# Shaping a minibinder against Csm2

The target was the CRISPR system Cms protein Csm2 from Chromatiaceae.

Target sequence: MDLSRVRFGANLEAQLFNEVAQRCAKTISESNQRCNKPSQLRRFYDELLMWVAKVEQAPERFAEYRPFILMLNAKAAYAKGRDLVDANFVALLNHCLRQAEDAKTLGQVKLFLEAFLGFYKAERPREN

Starting binder sequence: DILERRKRRIDRLLEERGGEFSPDTREDLYAVRRLLSIAIRRPDAFLEEKAEEIFEFLINFLND

In silico complex, binder last:
């Protein structure tokens, strides 16, 4: 899966939250029909959203929160071992989270995954 | 203290069952141990709750 356009930081590609997110959603929706249910992917976003709120309230504490945020990668690896998500979703999540180095980049990751999930639901509209 | 007990349980797991765990699993155990240390060092009910939640997640994973 090509993640080279999924980049956060100072210079965001104009299509990051549109074409780039949509292409990731299409690739993952097509990679394994037996896993990656929209509800399973949304659970990771919902937990990330909670951390975004905590970081926004106290950006100076980001270094304390970051190890907890990165444990989402372990949770995704566990879910992959139980056939709930696949390697492409795990790779996307890890690629995004390792770029979350402060409140700003964490917020960009949240916006990207929000856009991704919106497009993803459109790809698999009859699944929970 | 509950969180200190959780850290000691991780230490015992690594000592007693460390040879059973993959490198990734051992890394996860060390990571959770670090989360517990953060929650102990700066008392914060939210971080304590999350450290407990993640500890339970890992233990349940190891009991497959």

All structures and binding changes here were computed, not measured, and reflect how a prediction model judged each variant's interface.

## Trial 1

The first mutation changed binder phenylalanine 46 to tyrosine in helix 3, where the original ring rested against target Met50, Trp51 and Lys54. Predicted binding was weaker. Tyr46 kept the latter two partners, but both it and binder Lys50 lost target Met50. The added hydroxyl may have suited this largely nonpolar patch poorly.

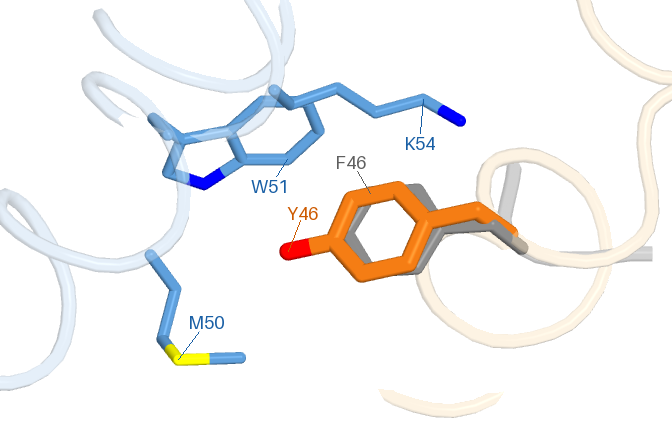
Phenylalanine 46 to tyrosine, with the old side chain gray, the new one orange, and target Met50, Trp51 and Lys54 blue. Here and below, any dashes link polar atoms that lie close in one sampled model; only those that persist from model to model count as bonds in the text.

## Trial 2

This trial paired leucine 35 to glutamine in helix 2 with phenylalanine 57 to tyrosine in helix 3. The leucine had touched target Pro67 and Phe68, and the phenylalanine target Lys75 and Tyr78. The pair was predicted to be severely damaging, and the binder could not be placed reliably. Burying a polar amide may have been costly, though neither mutation was tested alone.

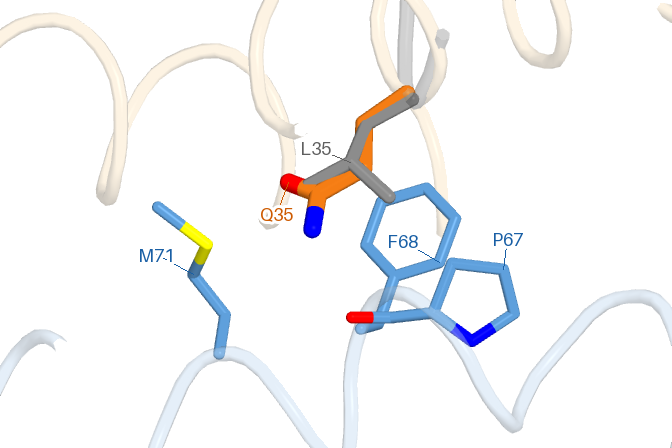
Leucine 35 to glutamine, near target Pro67, Phe68 and Met71.

## Trial 3

Next came leucine 35 to isoleucine, at the same spot against target Pro67 and Phe68. Predicted binding was stronger, and this variant became the incumbent, the base for further trials. Ile35 kept both partners and added target Met71. Elsewhere, binder Ile54 reached target Phe68, and binder Asp64 hydrogen-bonded to target Tyr78. Branching nearer the backbone apparently improved the fit while keeping the position hydrophobic.

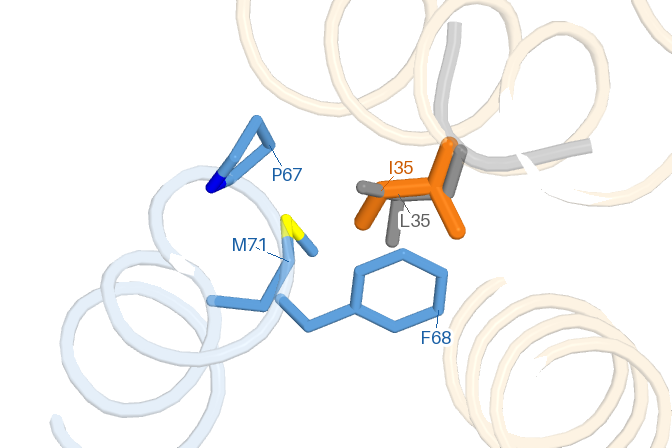
Leucine 35 to isoleucine, beside target Pro67, Phe68 and Met71.

## Trial 4

Lysine 7 to arginine in helix 1 accompanied alanine 31 to leucine in helix 2. The lysine had no lasting partner on the target, and the alanine only grazed target Met71. The predicted effect was positive, and both mutations were carried forward.

Leu31 spanned target Pro67, Leu70 and Met71, while Arg7 stayed off the interface. Binder Phe57 gained target Met71, and binder Ile38 traded target Phe68 for Glu64. Fuller hydrophobic coverage was a plausible cause, although the mutations were not separated.

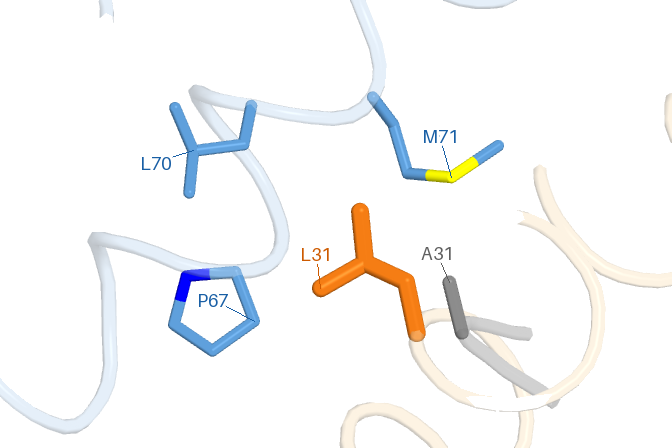
Alanine 31 to leucine, with target Pro67, Leu70 and Met71.

## Trial 5

Aspartate 44 to glutamate lengthened a binder loop residue that formed a salt bridge with target Arg61. Predicted binding was much weaker, and no dependable complex emerged. Since the charge was unchanged, the extra length may have been awkward in this particular sequence.

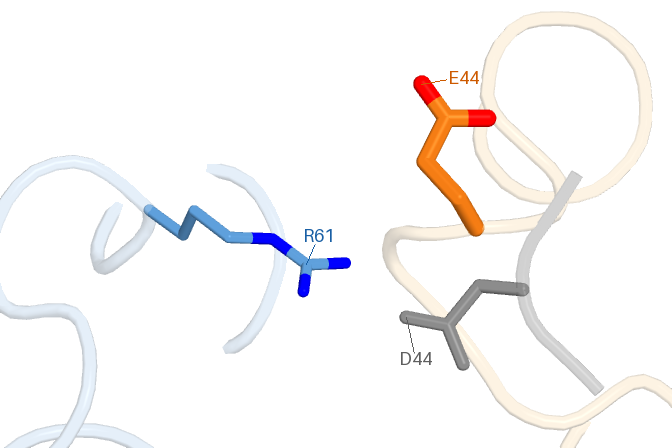
Aspartate 44 to glutamate, overlaid on the earlier pose near target Arg61.

## Trial 6

Isoleucine 35 to phenylalanine came with alanine 51 to glutamate in helix 3. Both old residues touched target Phe68, and the isoleucine also met target Pro67 and Met71. The predicted effect was strongly negative, leaving the binder's position uncertain. Crowding by the ring or a charge beside a hydrophobic surface could each have been responsible.

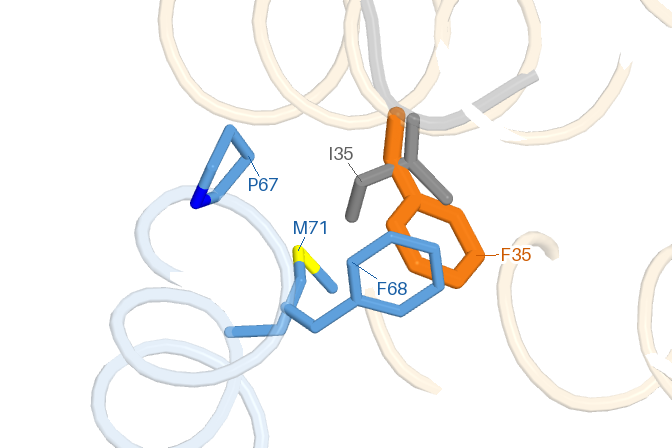
Isoleucine 35 to phenylalanine, overlaid on the earlier pose with target Pro67, Phe68 and Met71.

## Trial 7

This trial combined isoleucine 35 to valine, isoleucine 38 to leucine, arginine 42 to tryptophan and leucine 47 to phenylalanine. Between them, the helix 2 isoleucines had covered target Glu64, Pro67, Phe68 and Met71. The loop arginine had a salt bridge to target Glu64, and the helix 3 leucine lay among target Trp51, Tyr65 and Phe68.

The set was predicted to be highly damaging. With no trustworthy arrangement to inspect, the lost charge could not be distinguished from the altered shapes as a cause.

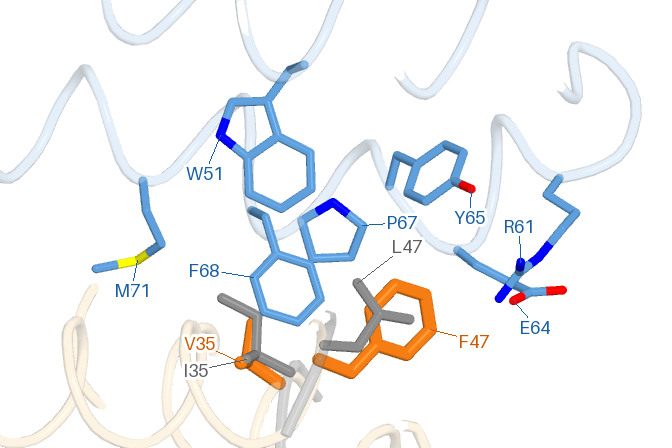
Leucine 47 to phenylalanine and isoleucine 35 to valine, among target residues including Trp51, Tyr65, Pro67 and Phe68.

## Trial 8

The mutations were aspartate 24 to glutamate, leucine 31 to glycine, isoleucine 54 to leucine and aspartate 64 to glutamine. Binder Asp24 had no regular partner, Leu31 covered target Pro67, Leu70 and Met71, Ile54 met target Phe68 and Met71, and Asp64 hydrogen-bonded to target Tyr78.

Predicted binding was weaker. Gly31 only brushed target Met71, Leu54 lost target Phe68, and Gln64 lacked the hydrogen bond. Thinner packing probably contributed, perhaps along with glycine's tendency to loosen helices.

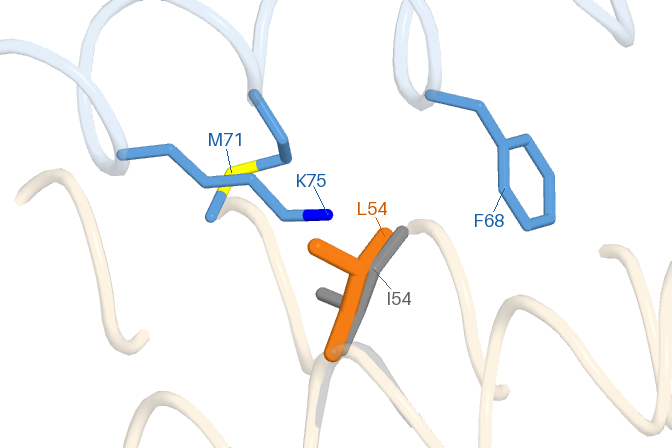
Isoleucine 54 to leucine, near target Phe68, Met71 and Lys75.

## Trial 9

Leucine 31 to alanine joined arginine 42 to proline, lysine 50 to leucine and phenylalanine 57 to isoleucine. On the target, the leucine had touched Pro67, Leu70 and Met71; the arginine, Arg61 and Glu64; the lysine, Met50, Trp51 and Phe68; and the phenylalanine, Met71, Ala74, Lys75 and Tyr78.

Predicted binding was far weaker. Pro42 left the interface and the other three touched less of the target. These losses apparently outweighed gains such as a hydrogen bond from binder Asp28 to target Tyr78.

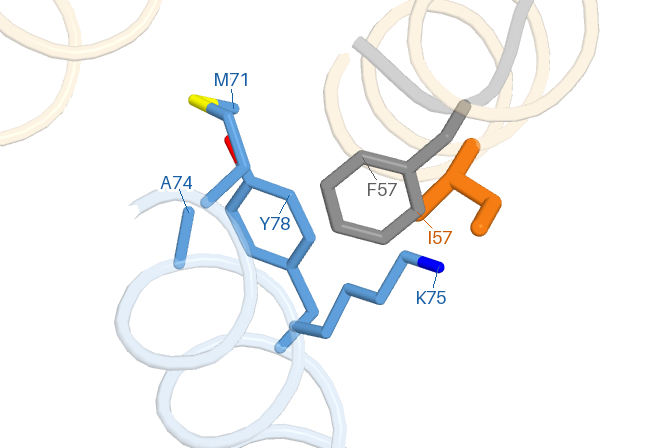
Phenylalanine 57 to isoleucine, with target Met71, Ala74, Lys75 and Tyr78.

## Trial 10

Arginine 34 to glutamine altered a helix 2 residue leaning on target Pro67. It was predicted to be tolerated, with little change, and the incumbent stayed. Gln34 kept the contact, suggesting that it did not depend on charge.

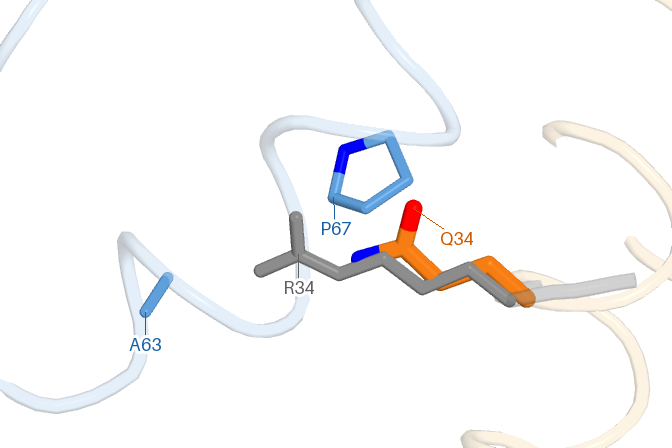
Arginine 34 to glutamine, near target Ala63 and Pro67.

## Trial 11

Lysine 50 to leucine was now tried alone, where helix 3 met target Met50, Trp51 and Phe68. The predicted effect was sharply negative, with no reliable placement of the binder. Lysine can lay its long carbon chain along aromatic rings while keeping its charge in water, an arrangement that leucine probably could not reproduce.

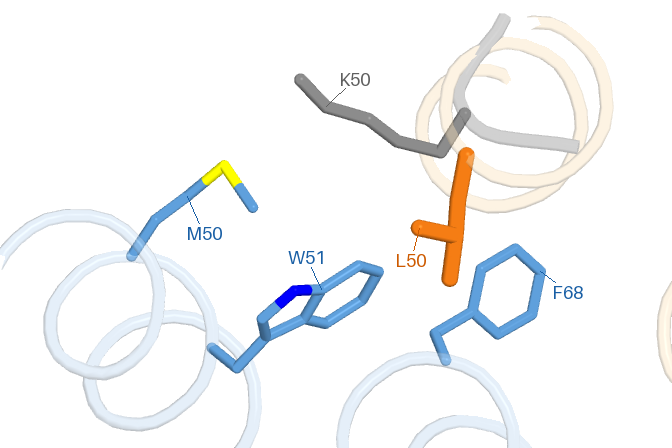
Lysine 50 to leucine, overlaid on the earlier pose with target Met50, Trp51 and Phe68.

## Trial 12

Phenylalanine 46 to asparagine replaced the ring beside target Met50, Trp51 and Lys54. The mutation was predicted to be damaging. Asn46 merely skimmed target Lys54, and binder Arg42 no longer rested against target Arg61. Together with the tyrosine result, this suggested a preference for a large, wholly nonpolar side chain.

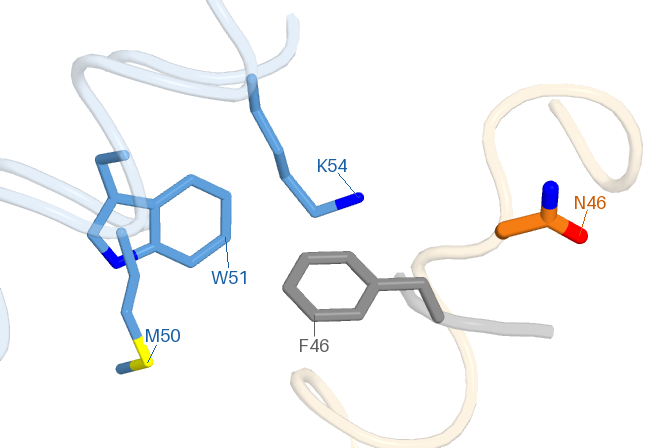
Phenylalanine 46 to asparagine, beside target Met50, Trp51 and Lys54.

## Trial 13

Phenylalanine 57 to tryptophan and phenylalanine 61 to methionine changed two helix 3 residues touching target Tyr78. The first also met target Met71, Ala74 and Lys75. The predicted effect was about neutral, and neither was adopted. Both replacements kept their partners, so this region seemed to accept other large hydrophobic groups. A new salt bridge from binder Asp64 to target Arg82 brought no evident net gain.

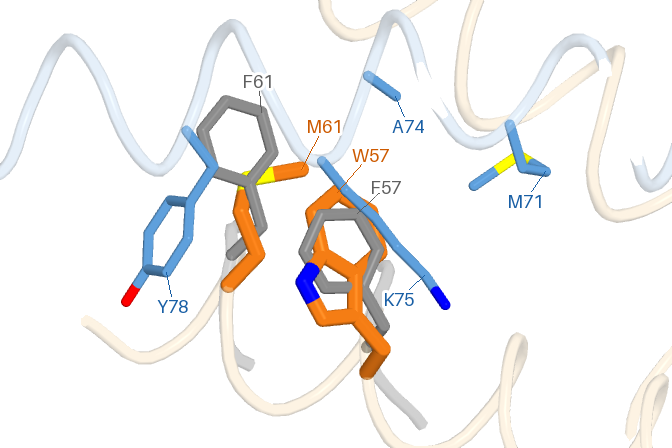
Phenylalanine 57 to tryptophan and phenylalanine 61 to methionine, with target Met71, Ala74, Lys75 and Tyr78.

## Trial 14

Valine 32 to alanine shortened a helix 2 side chain touching target Met71. Predicted binding was essentially unchanged, and the valine stayed. Ala32 hardly reached that methionine and binder Phe57 lost it, suggesting that these contacts were dispensable.

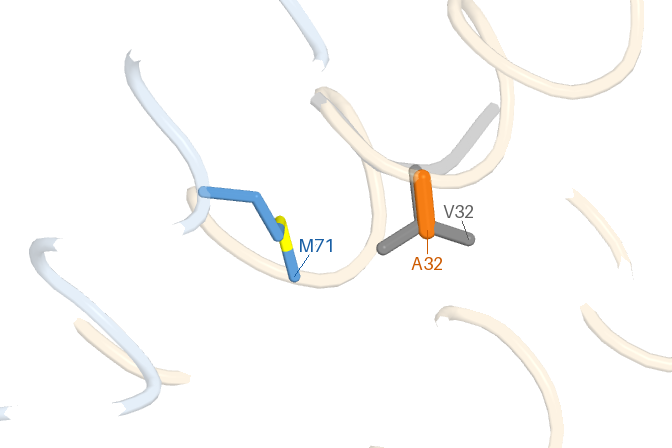
Valine 32 to alanine, beside target Met71.

## Trial 15

Leucine 31 to isoleucine reshaped the residue covering target Pro67, Leu70 and Met71. It was predicted to be tolerated but did not displace the incumbent. Ile31 lost target Leu70, and binder Ile35 lost target Met71. Covering the proline and methionine from position 31 was apparently enough.

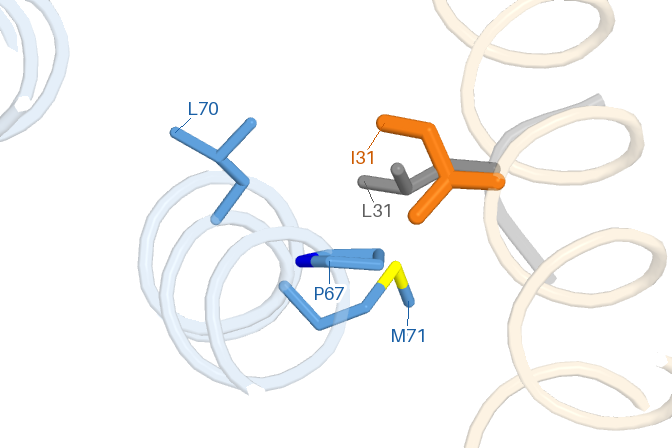
Leucine 31 to isoleucine, near target Pro67, Leu70 and Met71.

## Trial 16

Lysine 50 to valine returned to the position against target Met50, Trp51 and Phe68. Predicted binding was far weaker, and the complex could not be modelled with confidence. Like leucine, valine lacks lysine's reach and charge, and either could have mattered.

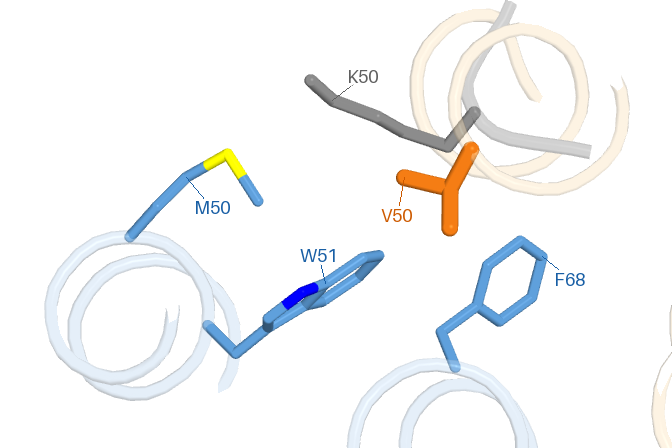
Lysine 50 to valine, overlaid on the earlier pose with target Met50, Trp51 and Phe68.

## Trial 17

Aspartate 44 to glutamate was combined with three helix 3 mutations: glutamate 56 to aspartate, asparagine 60 to glutamine and phenylalanine 61 to methionine. Binder Asp44 had paired with target Arg61 and Phe61 had touched target Tyr78, while the other two had no persistent contacts. The combination was predicted to be advantageous and became the incumbent.

Glu44 kept the salt bridge, Met61 stayed against target Tyr78, and Gln60 added a hydrogen bond to that tyrosine. The new bond may have helped offset lost packing at binder Arg42, Leu47 and Ala51, but no single mutation could be credited. The contacts did not explain why Glu44 fared so differently alone.

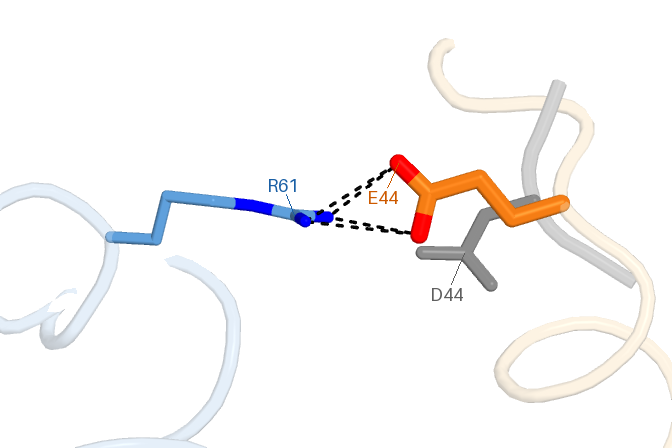
Aspartate 44 to glutamate, beside target Arg61.

## Trial 18

Isoleucine 54 to asparagine came with methionine 61 to glutamate. The isoleucine had contacted target Phe68 and Met71, and the methionine target Tyr78. The pair was predicted to be very damaging, and no convincing binding mode remained. Both put polar groups at hydrophobic contacts, where shedding water was probably costly.

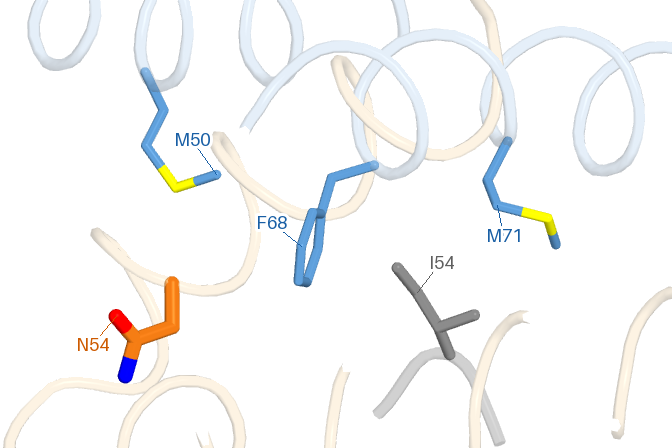
Isoleucine 54 to asparagine, overlaid on the earlier pose with target Met50, Phe68 and Met71.

## Trial 19

This trial changed isoleucine 35 to leucine, isoleucine 38 to lysine, arginine 41 to valine and glutamine 60 to alanine. Both isoleucines had touched target Pro67 and Phe68, the first also reaching target Met71 and the second target Glu64. The arginine grazed that glutamate, and the glutamine hydrogen-bonded to target Tyr78.

The predicted effect was negative. Leu35 lost target Met71, Lys38 kept only target Glu64, and Val41 and Ala60 made no lasting contacts. Packing returned at binder Arg42, Leu47 and Ala51, but seemingly could not compensate.

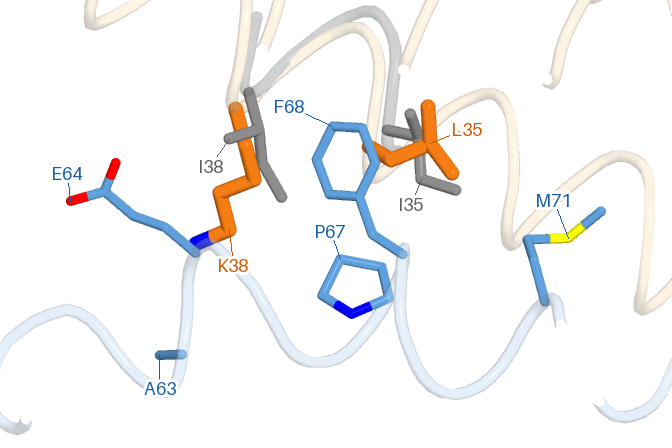
Isoleucine 35 to leucine and isoleucine 38 to lysine, with target Ala63, Glu64, Pro67, Phe68 and Met71.

## The resulting design

The best design came from trial 17, with predicted binding far stronger than at the start and a confidently modelled interface. It carried Ile35 from trial 3, Arg7 and Leu31 from trial 4, and Glu44, Asp56, Gln60 and Met61 from trial 17.

Final binder sequence: DILERRRRRIDRLLEERGGEFSPDTREDLYLVRRILSIAIRRPEAFLEEKAEEIFDFLIQMLND

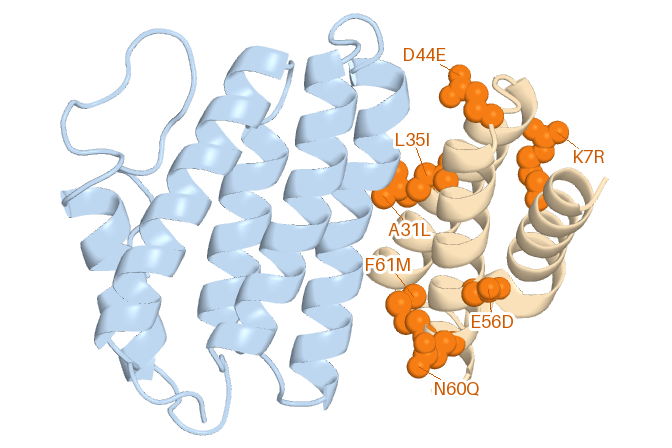
The final complex, with the target pale blue, the binder pale orange and side chains that differ from the start as orange spheres.

## What Csm2 wants from a binder

The predictions favored aliphatic side chains over target Pro67, Phe68 and Met71: leucine or isoleucine at binder position 31, and isoleucine at 35, 38 and 54. Around target Trp51, they favored binder Phe46 and especially the long, charged Lys50, with Leu47 nearby. Target Tyr78 suited large hydrophobic residues at binder positions 57 and 61, plus hydrogen bonds from Gln60 and Asp64. Binder Arg42 and Glu44 supplied opposite charges to target Glu64 and Arg61. The evidence was firmest at positions 35, 46 and 50, where single mutations changed the outcome, while positions 32 and 34 each tolerated a substitution.

The predictions argued against polar replacements at hydrophobic contacts, shorter hydrophobic residues at position 50, and probably very small ones at 31. Even a conservative swap depended on context, since Glu44 was predicted to be severely damaging alone yet belonged to the best design.